The target was a Dellaglioa protein annotated as "polyketide cyclase / dehydrase and lipid transport", and the sequence used may represent one domain of it. The site comprised a helical stretch near the C-terminus and the neighbouring loops, and the binder was a nanobody (VHH) of 116 residues.

Target sequence: MNELLFSNTISIESSKETIALLLQNPKFLLKWVPDIIQVDPLDDQKFNIRRTDSALNKNEQLSISTENDTISYQSTGGKLEYTLSFILTSNDTKTLVEECFYLSPNNHSHLPLKLLTPIAKHAFNSNLQGLKKVIEIN

Starting nanobody: QVQLQESGGGLVQAGGSLRLSCAASGNTFHLKVAGWYRQAPGKEREFVAGIWGRITVYADSVKGRFTISRDNAKNTVYLQMNSLKPEDTAVYYCAAWDTETEIYYWGQGTQVTVSS

Residues are numbered sequentially along each chain, not by an antibody scheme. All structures and outcomes were computed rather than measured, with each effect on binding assessed from the interface of a modelled complex.

In the starting model, framework Tyr37 of the binder hydrogen-bonded to the target backbone at Lys114 and Leu115, and framework Phe47 lay against target Pro118 and Ile119. Trp52 and Val57 in CDR2 and Ala95, Trp97 and Tyr104 in CDR3 supplied the other main contacts. Each trial was made from and compared with the best design so far, called the template, which was initially the starting nanobody.

## Trial 1: A95G/T99L/Y104R

With A95G/T99L/Y104R, predicted binding was much weaker. In the template, binder Ala95 rested on target Leu115, binder Tyr104 covered target Pro112, and binder Thr99 grazed target Lys79. The variant could not be placed reliably on the target, so its contacts were unknown. Removing a methyl group and an aromatic ring from nonpolar contacts may have been costly, but the changes were not tested separately.

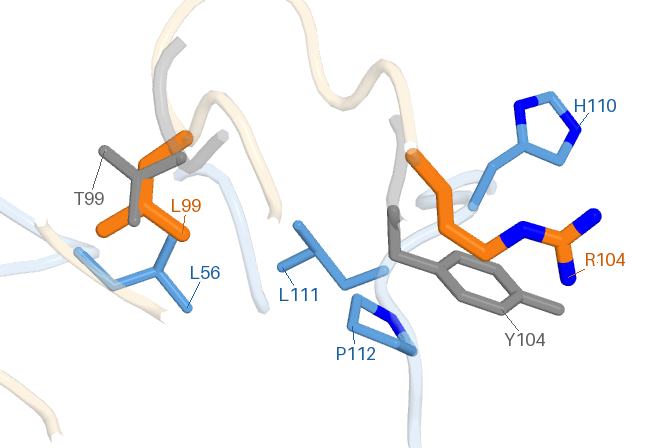
T99L and Y104R near target Leu56, Leu111 and Pro112, with old side chains in gray, new ones in orange and target residues in blue. Each close-up shows one of several predicted models, with close polar atoms joined by dashes; the text goes by what most predictions agree on, which may be fewer bonds.

## Trial 2: I55V/V57I

The CDR2 pair I55V/V57I ranked far lower than the template. Binder Val57 had sat against target Ile119 and His122, while binder Ile55 only just reached target Ala123. Although each change merely removed or added one carbon, no dependable binding mode emerged. The fit of CDR2 against the helix may be sensitive to side-chain shape, but the contacts did not explain so large a drop.

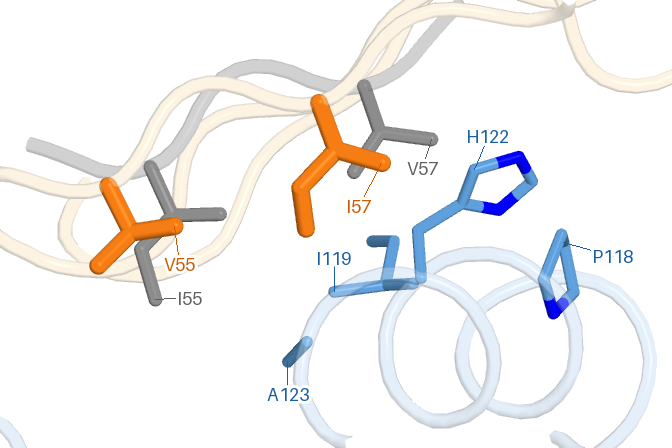
V57I and I55V beside target Pro118, Ile119, His122 and Ala123.

## Trial 3: E102H/Y104V

The predicted effect of E102H/Y104V was strongly negative. Binder Glu102 had lain at the fringe of target Lys79 and the loop from Ser109 to Leu111, and the variant's position was uncertain. Valine may be a poor substitute for a flat ring over target Pro112, although the histidine could also have contributed.

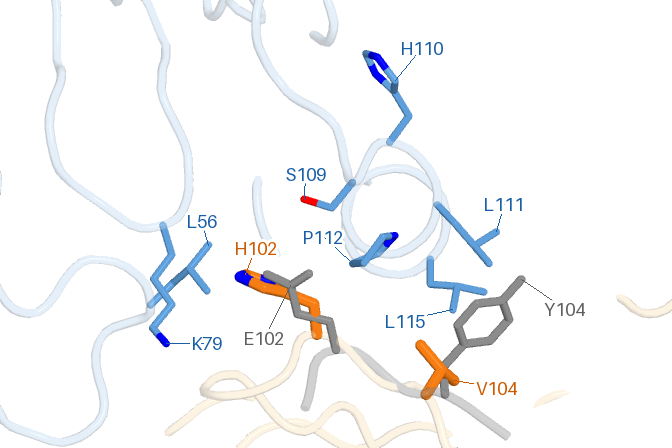
E102H and Y104V with target Lys79, Ser109, His110, Leu111 and Pro112.

## Trial 4: G35S/G50N

G35S/G50N was expected to reduce affinity sharply. Binder Gly35 in CDR1 and Gly50 in CDR2 had made marginal contact with target Leu115 and Ile119, respectively. The variant gave no trustworthy complex. Polar side chains beside this nonpolar surface might have lost contact with water without finding hydrogen-bond partners, or might have crowded the binder's own residues.

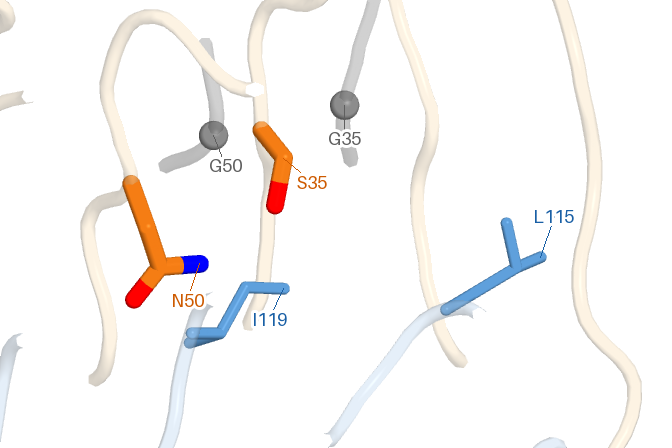
G50N and G35S near target Leu115 and Ile119.

## Trial 5: A34S/E102D

A34S/E102D ranked lower, leaving the starting nanobody as the template. Binder Ala34 in CDR1 had skimmed target Leu115 and Ile119, and serine made this position more polar. Aspartate kept the charge of binder Glu102 but had less reach toward target Lys79. Since both original contacts were faint and the variant's placement was unreliable, the cause remained unclear.

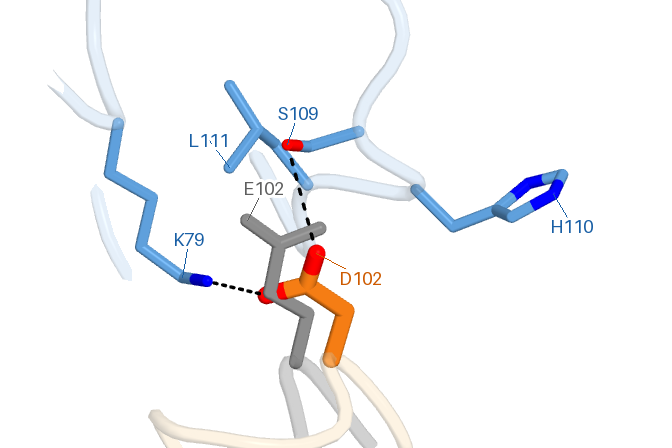
E102D alongside target Lys79, Ser109, His110 and Leu111.

## Trial 6: T56Y/E102W

T56Y/E102W made predicted binding much stronger, and the variant became the template. Where the glutamate had made only glancing contact, binder Trp102 lay against target Lys79, His108 and Leu111. Elsewhere, binder Trp52 gained contact with target Ala120 and Ala123, and binder Lys32 with target Ser54.

Binder position 56 in CDR2 had no consistent target contact as either threonine or tyrosine. The tryptophan was therefore the likelier source of the gain, since its broad ring can cover both a leucine and the aliphatic part of a lysine. An indirect contribution from T56Y could not be excluded.

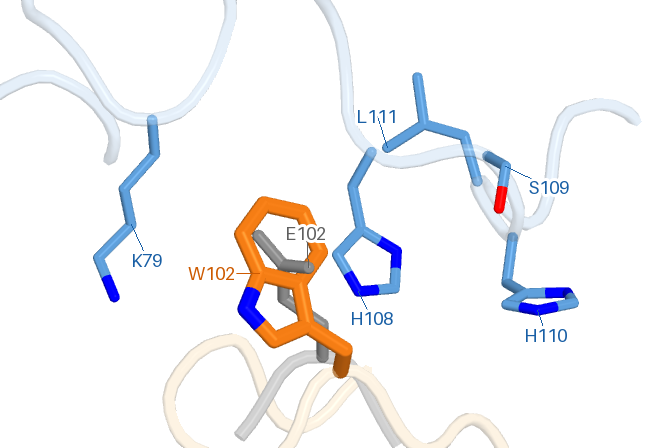
E102W with target Lys79, His108, Ser109, His110 and Leu111.

## Trial 7: Y58K/A59T

Y58K/A59T left predicted binding about the same and was not carried forward. Both CDR2 positions brushed target His122 before and after the change, suggesting that they were peripheral to the interface. Binder Val33 gained contact with target Leu56, while binder Trp102 lost its contact with target His108.

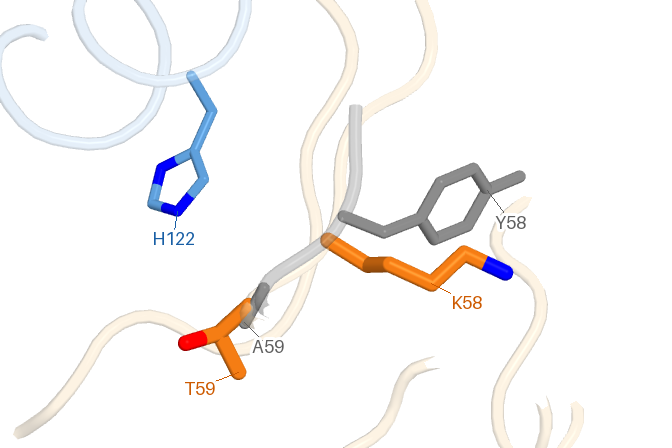
Y58K and A59T near target His122.

## Trial 8: G35M/R54S

For G35M/R54S, the predicted effect was large and negative. The new binder Met35 reached target Leu116 and Ile119, whereas glycine had scarcely touched the latter. In CDR2, Arg54 had hydrogen-bonded to the backbone of target Pro34 and leaned on target Ser54, and its serine replacement held no steady contact. Binder Trp102 again lost target His108, a loss tolerated in trial 7.

Added nonpolar contact thus did not guarantee a better design. Release of the target loops by CDR2, crowding by the methionine, or both may have outweighed it.

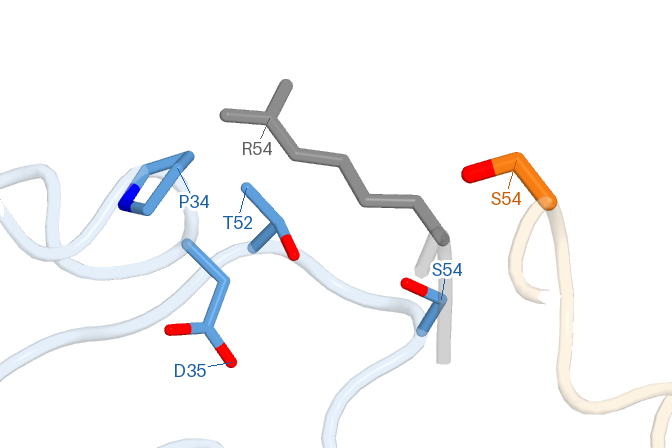
R54S beside target Pro34, Asp35, Thr52 and Ser54.

## Trial 9: V57L/E100W

The V57L/E100W variant ranked far lower. In the template, binder Val57 fitted against target Ile119, His122 and Ala123, and binder Glu100 in CDR3 formed a salt bridge with target Lys79. No reliable arrangement was found for the variant. Tryptophan cannot form that salt bridge and leucine branches differently from valine, so either change could have been responsible.

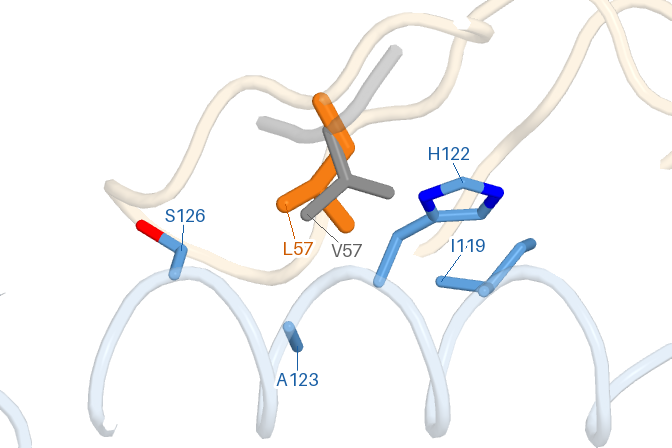
V57L with target Ile119, His122, Ala123 and Ser126.

## Trial 10: W52K/G53R/V57Q

W52K/G53R/V57Q gave far weaker predicted binding. Binder Trp52 had occupied a hydrophobic patch formed by target Leu56, Leu116, Ile119, Ala120, Ala123 and Phe124. Binder Val57 adjoined it on the helix, and binder Gly53 lightly touched target Ser54. The variant had no well-defined placement, plausibly because charged and polar side chains were ill suited to covering this patch.

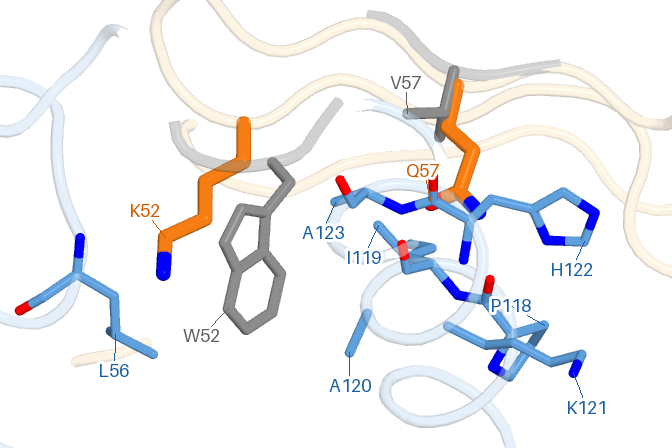
W52K and V57Q, overlaid on the template's pose, with target Leu56, Ile119, Ala120, His122 and Ala123.

## Trial 11: V33I/Y58K

The predicted effect of V33I/Y58K was roughly neutral, and the template was retained. Binder Val33 in CDR1 had lain at the edge of target Leu115, Leu116 and Ile119, whereas isoleucine made fuller contact with target Leu56 and Leu116. Binder position 58 stayed marginal to target His122, and binder Trp102 lost target His108. The extra packing in CDR1 brought no evident net benefit in this combination.

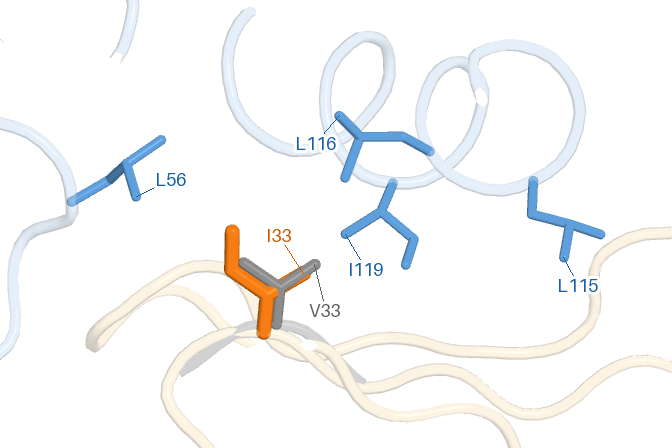
V33I near target Leu56, Leu115, Leu116 and Ile119.

## Trial 12: W97F/Y104L

W97F/Y104L was expected to reduce affinity greatly. Binder Trp97 had spanned target Leu56, Leu111, Pro112 and Leu116, with binder Tyr104 also resting on the proline. Both replacements were hydrophobic, yet the modelled complex became unreliable. This suggested that the surface facing CDR3 called for ring size or flatness as well as nonpolar character.

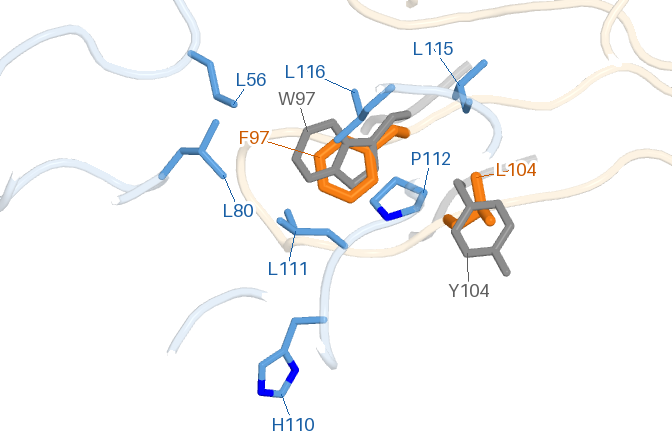
W97F and Y104L with target Leu56, Leu111, Pro112, Leu115 and Leu116.

## Trial 13: K32Y/G35I

The CDR1 changes K32Y/G35I ranked much lower. Binder Lys32 had contacted target Ser54 while lying near the like charge of target Lys58. Tyrosine removed that possible repulsion, but the variant could not be positioned with confidence, and either new side chain may have been too bulky. Serine, methionine and isoleucine in place of binder Gly35 had now all accompanied large losses, although always with another change.

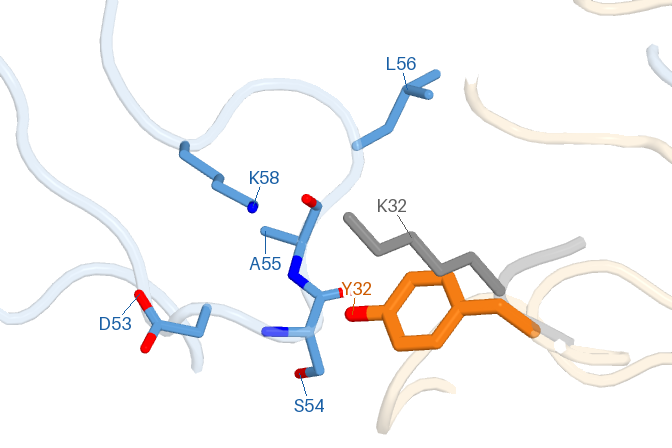
K32Y, overlaid on the template's pose, near target Asp53, Ser54, Leu56 and Lys58.

## Trial 14: K32L/R54N

K32L/R54N was expected to enhance affinity, and both changes entered the template. Binder Leu32 contacted target Leu56 and Lys79, where the lysine had met target Ser54. Binder Asn54 gave up the arginine's hydrogen bond to target Pro34 but settled against target Asp35 and Ser54, hydrogen-bonded to target Thr52 and paired backbone to backbone with target Ser54. In addition, binder Val33 reached target Leu56, and binder Trp102 gained contact with target Leu80 and a hydrogen bond to the backbone of target Lys79.

Leucine plausibly exchanged charge repulsion for nonpolar contact, while asparagine engaged polar loops that the serine of trial 8 had not. Their individual contributions were not resolved.

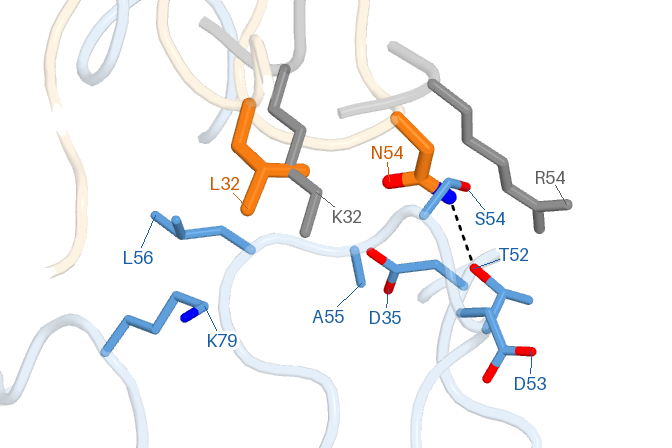
R54N and K32L with target Asp35, Thr52, Ser54, Leu56 and Lys79.

## Trial 15: L32F/G53K

Predicted binding was far weaker after L32F/G53K. Binder Gly53 had run close to the target loop from Ser54 to Leu56, and binder Leu32 had touched target Leu56 and Lys79. The new contacts could not be established. A long side chain may not have fitted in place of the glycine, and an aromatic ring may have been unsuitable at position 32, consistent with trials 10 and 13, respectively.

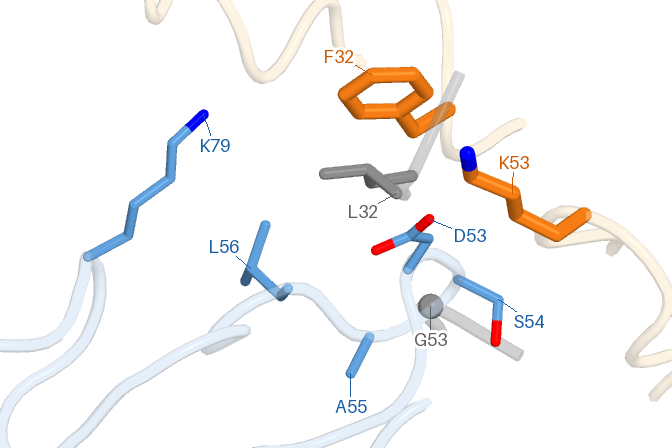
L32F and G53K beside target Ser54, Ala55, Leu56 and Lys79.

## Trial 16: N54H/V57Q

N54H/V57Q had a strongly negative predicted effect. The changes replaced binder Asn54, with its hydrogen bonds to target Thr52 and Ser54, and binder Val57, which lay on target Ile119, His122 and Ala123. No credible complex resulted. Histidine may not have reproduced the amide's geometry, and glutamine may have been too long or polar for the helix face.

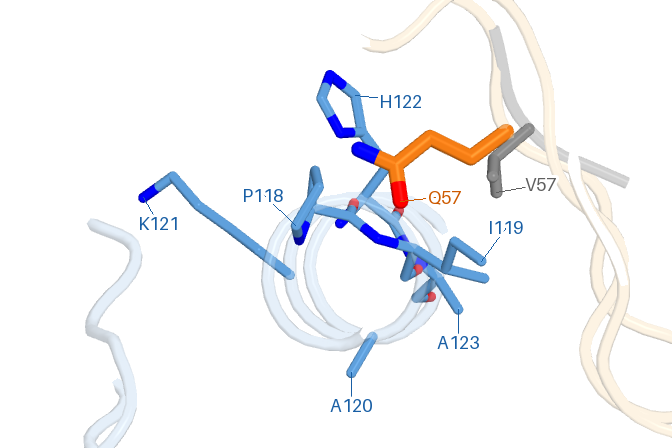
V57Q, overlaid on the template's pose, with target Pro118, Ile119, His122 and Ala123.

## Trial 17: L32I/Y58E/Y104H

L32I/Y58E/Y104H ranked higher and became the template. Binder Ile32 kept the contact with target Leu56 but not that with target Lys79, and binder Glu58 remained at the margin of target His122. Binder His104 covered target Pro112 and Leu115 as the tyrosine had, suggesting that a smaller flat ring sufficed. The backbone hydrogen bond between binder Asn54 and target Ser54 was lost. These contacts did not account for the improvement, and no single change could be credited.

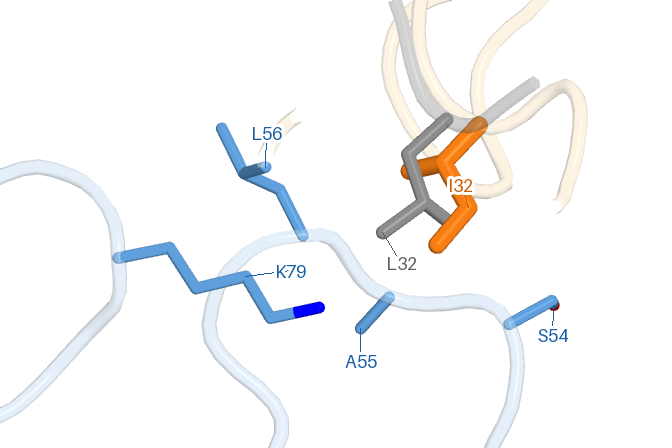
L32I near target Ser54, Ala55, Leu56 and Lys79.

## Final design and target preferences

The best design overall came from trial 17. It carried K32I/R54N/T56Y/Y58E/E102W/Y104H relative to the starting nanobody and ranked far higher, with a confidently predicted interface.

Final sequence: QVQLQESGGGLVQAGGSLRLSCAASGNTFHLIVAGWYRQAPGKEREFVAGIWGNIYVEADSVKGRFTISRDNAKNTVYLQMNSLKPEDTAVYYCAAWDTETWIHYWGQGTQVTVSS

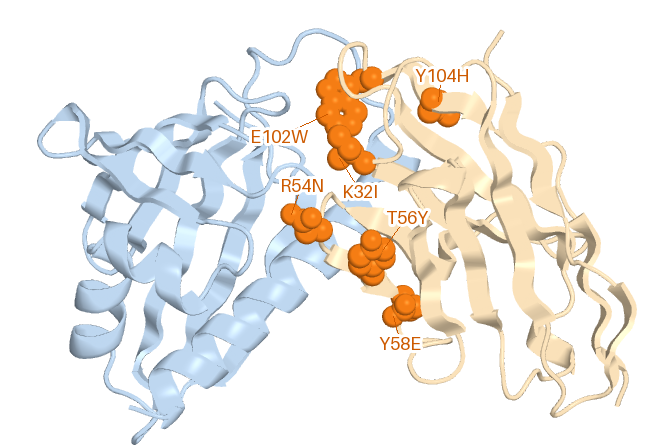
The whole final complex, with the target in pale blue, the binder in pale orange and side chains that differ from the start as orange spheres.

The predictions favored broad aromatic coverage of the target's hydrophobic helix and adjoining loops. Binder Trp52 covered target Leu56, Leu80, Ile119, Ala120, Ala123 and Phe124, and binder Trp97 covered target Pro112, Leu115, Leu116 and Ile119. Binder Trp102 lay among target Leu56, Leu80, Leu111 and Leu116. Framework Tyr37, Phe47 and Trp106 extended the binder's contact along the helix, and a tyrosine or histidine ring at binder position 104 suited target Pro112.

Around this core, the favored binder residues were aliphatic: leucine or isoleucine at 32 and valine or isoleucine at 33 against target Leu56, with binder Ile55 and Val57 against the helix. Polar anchoring came from binder Asn54, hydrogen-bonded to target Asp35 and Thr52. Target Lys79 was held by a salt bridge from binder Glu100 and hydrogen bonds from binder Thr99 and Trp102. Binder position 58 tolerated either charge.

The predictions disfavored variants that replaced binder Gly35, Gly50, Gly53 or Val57, gave up Trp52, Trp97 or Glu100, put an aromatic ring at 32 or serine or histidine at 54, or removed the ring at 104. Because every trial combined changes, these preferences remained inferences about individual positions. Overall, the models favored large flat side chains on the hydrophobic patch, small residues beside them and matched polar groups at the rim.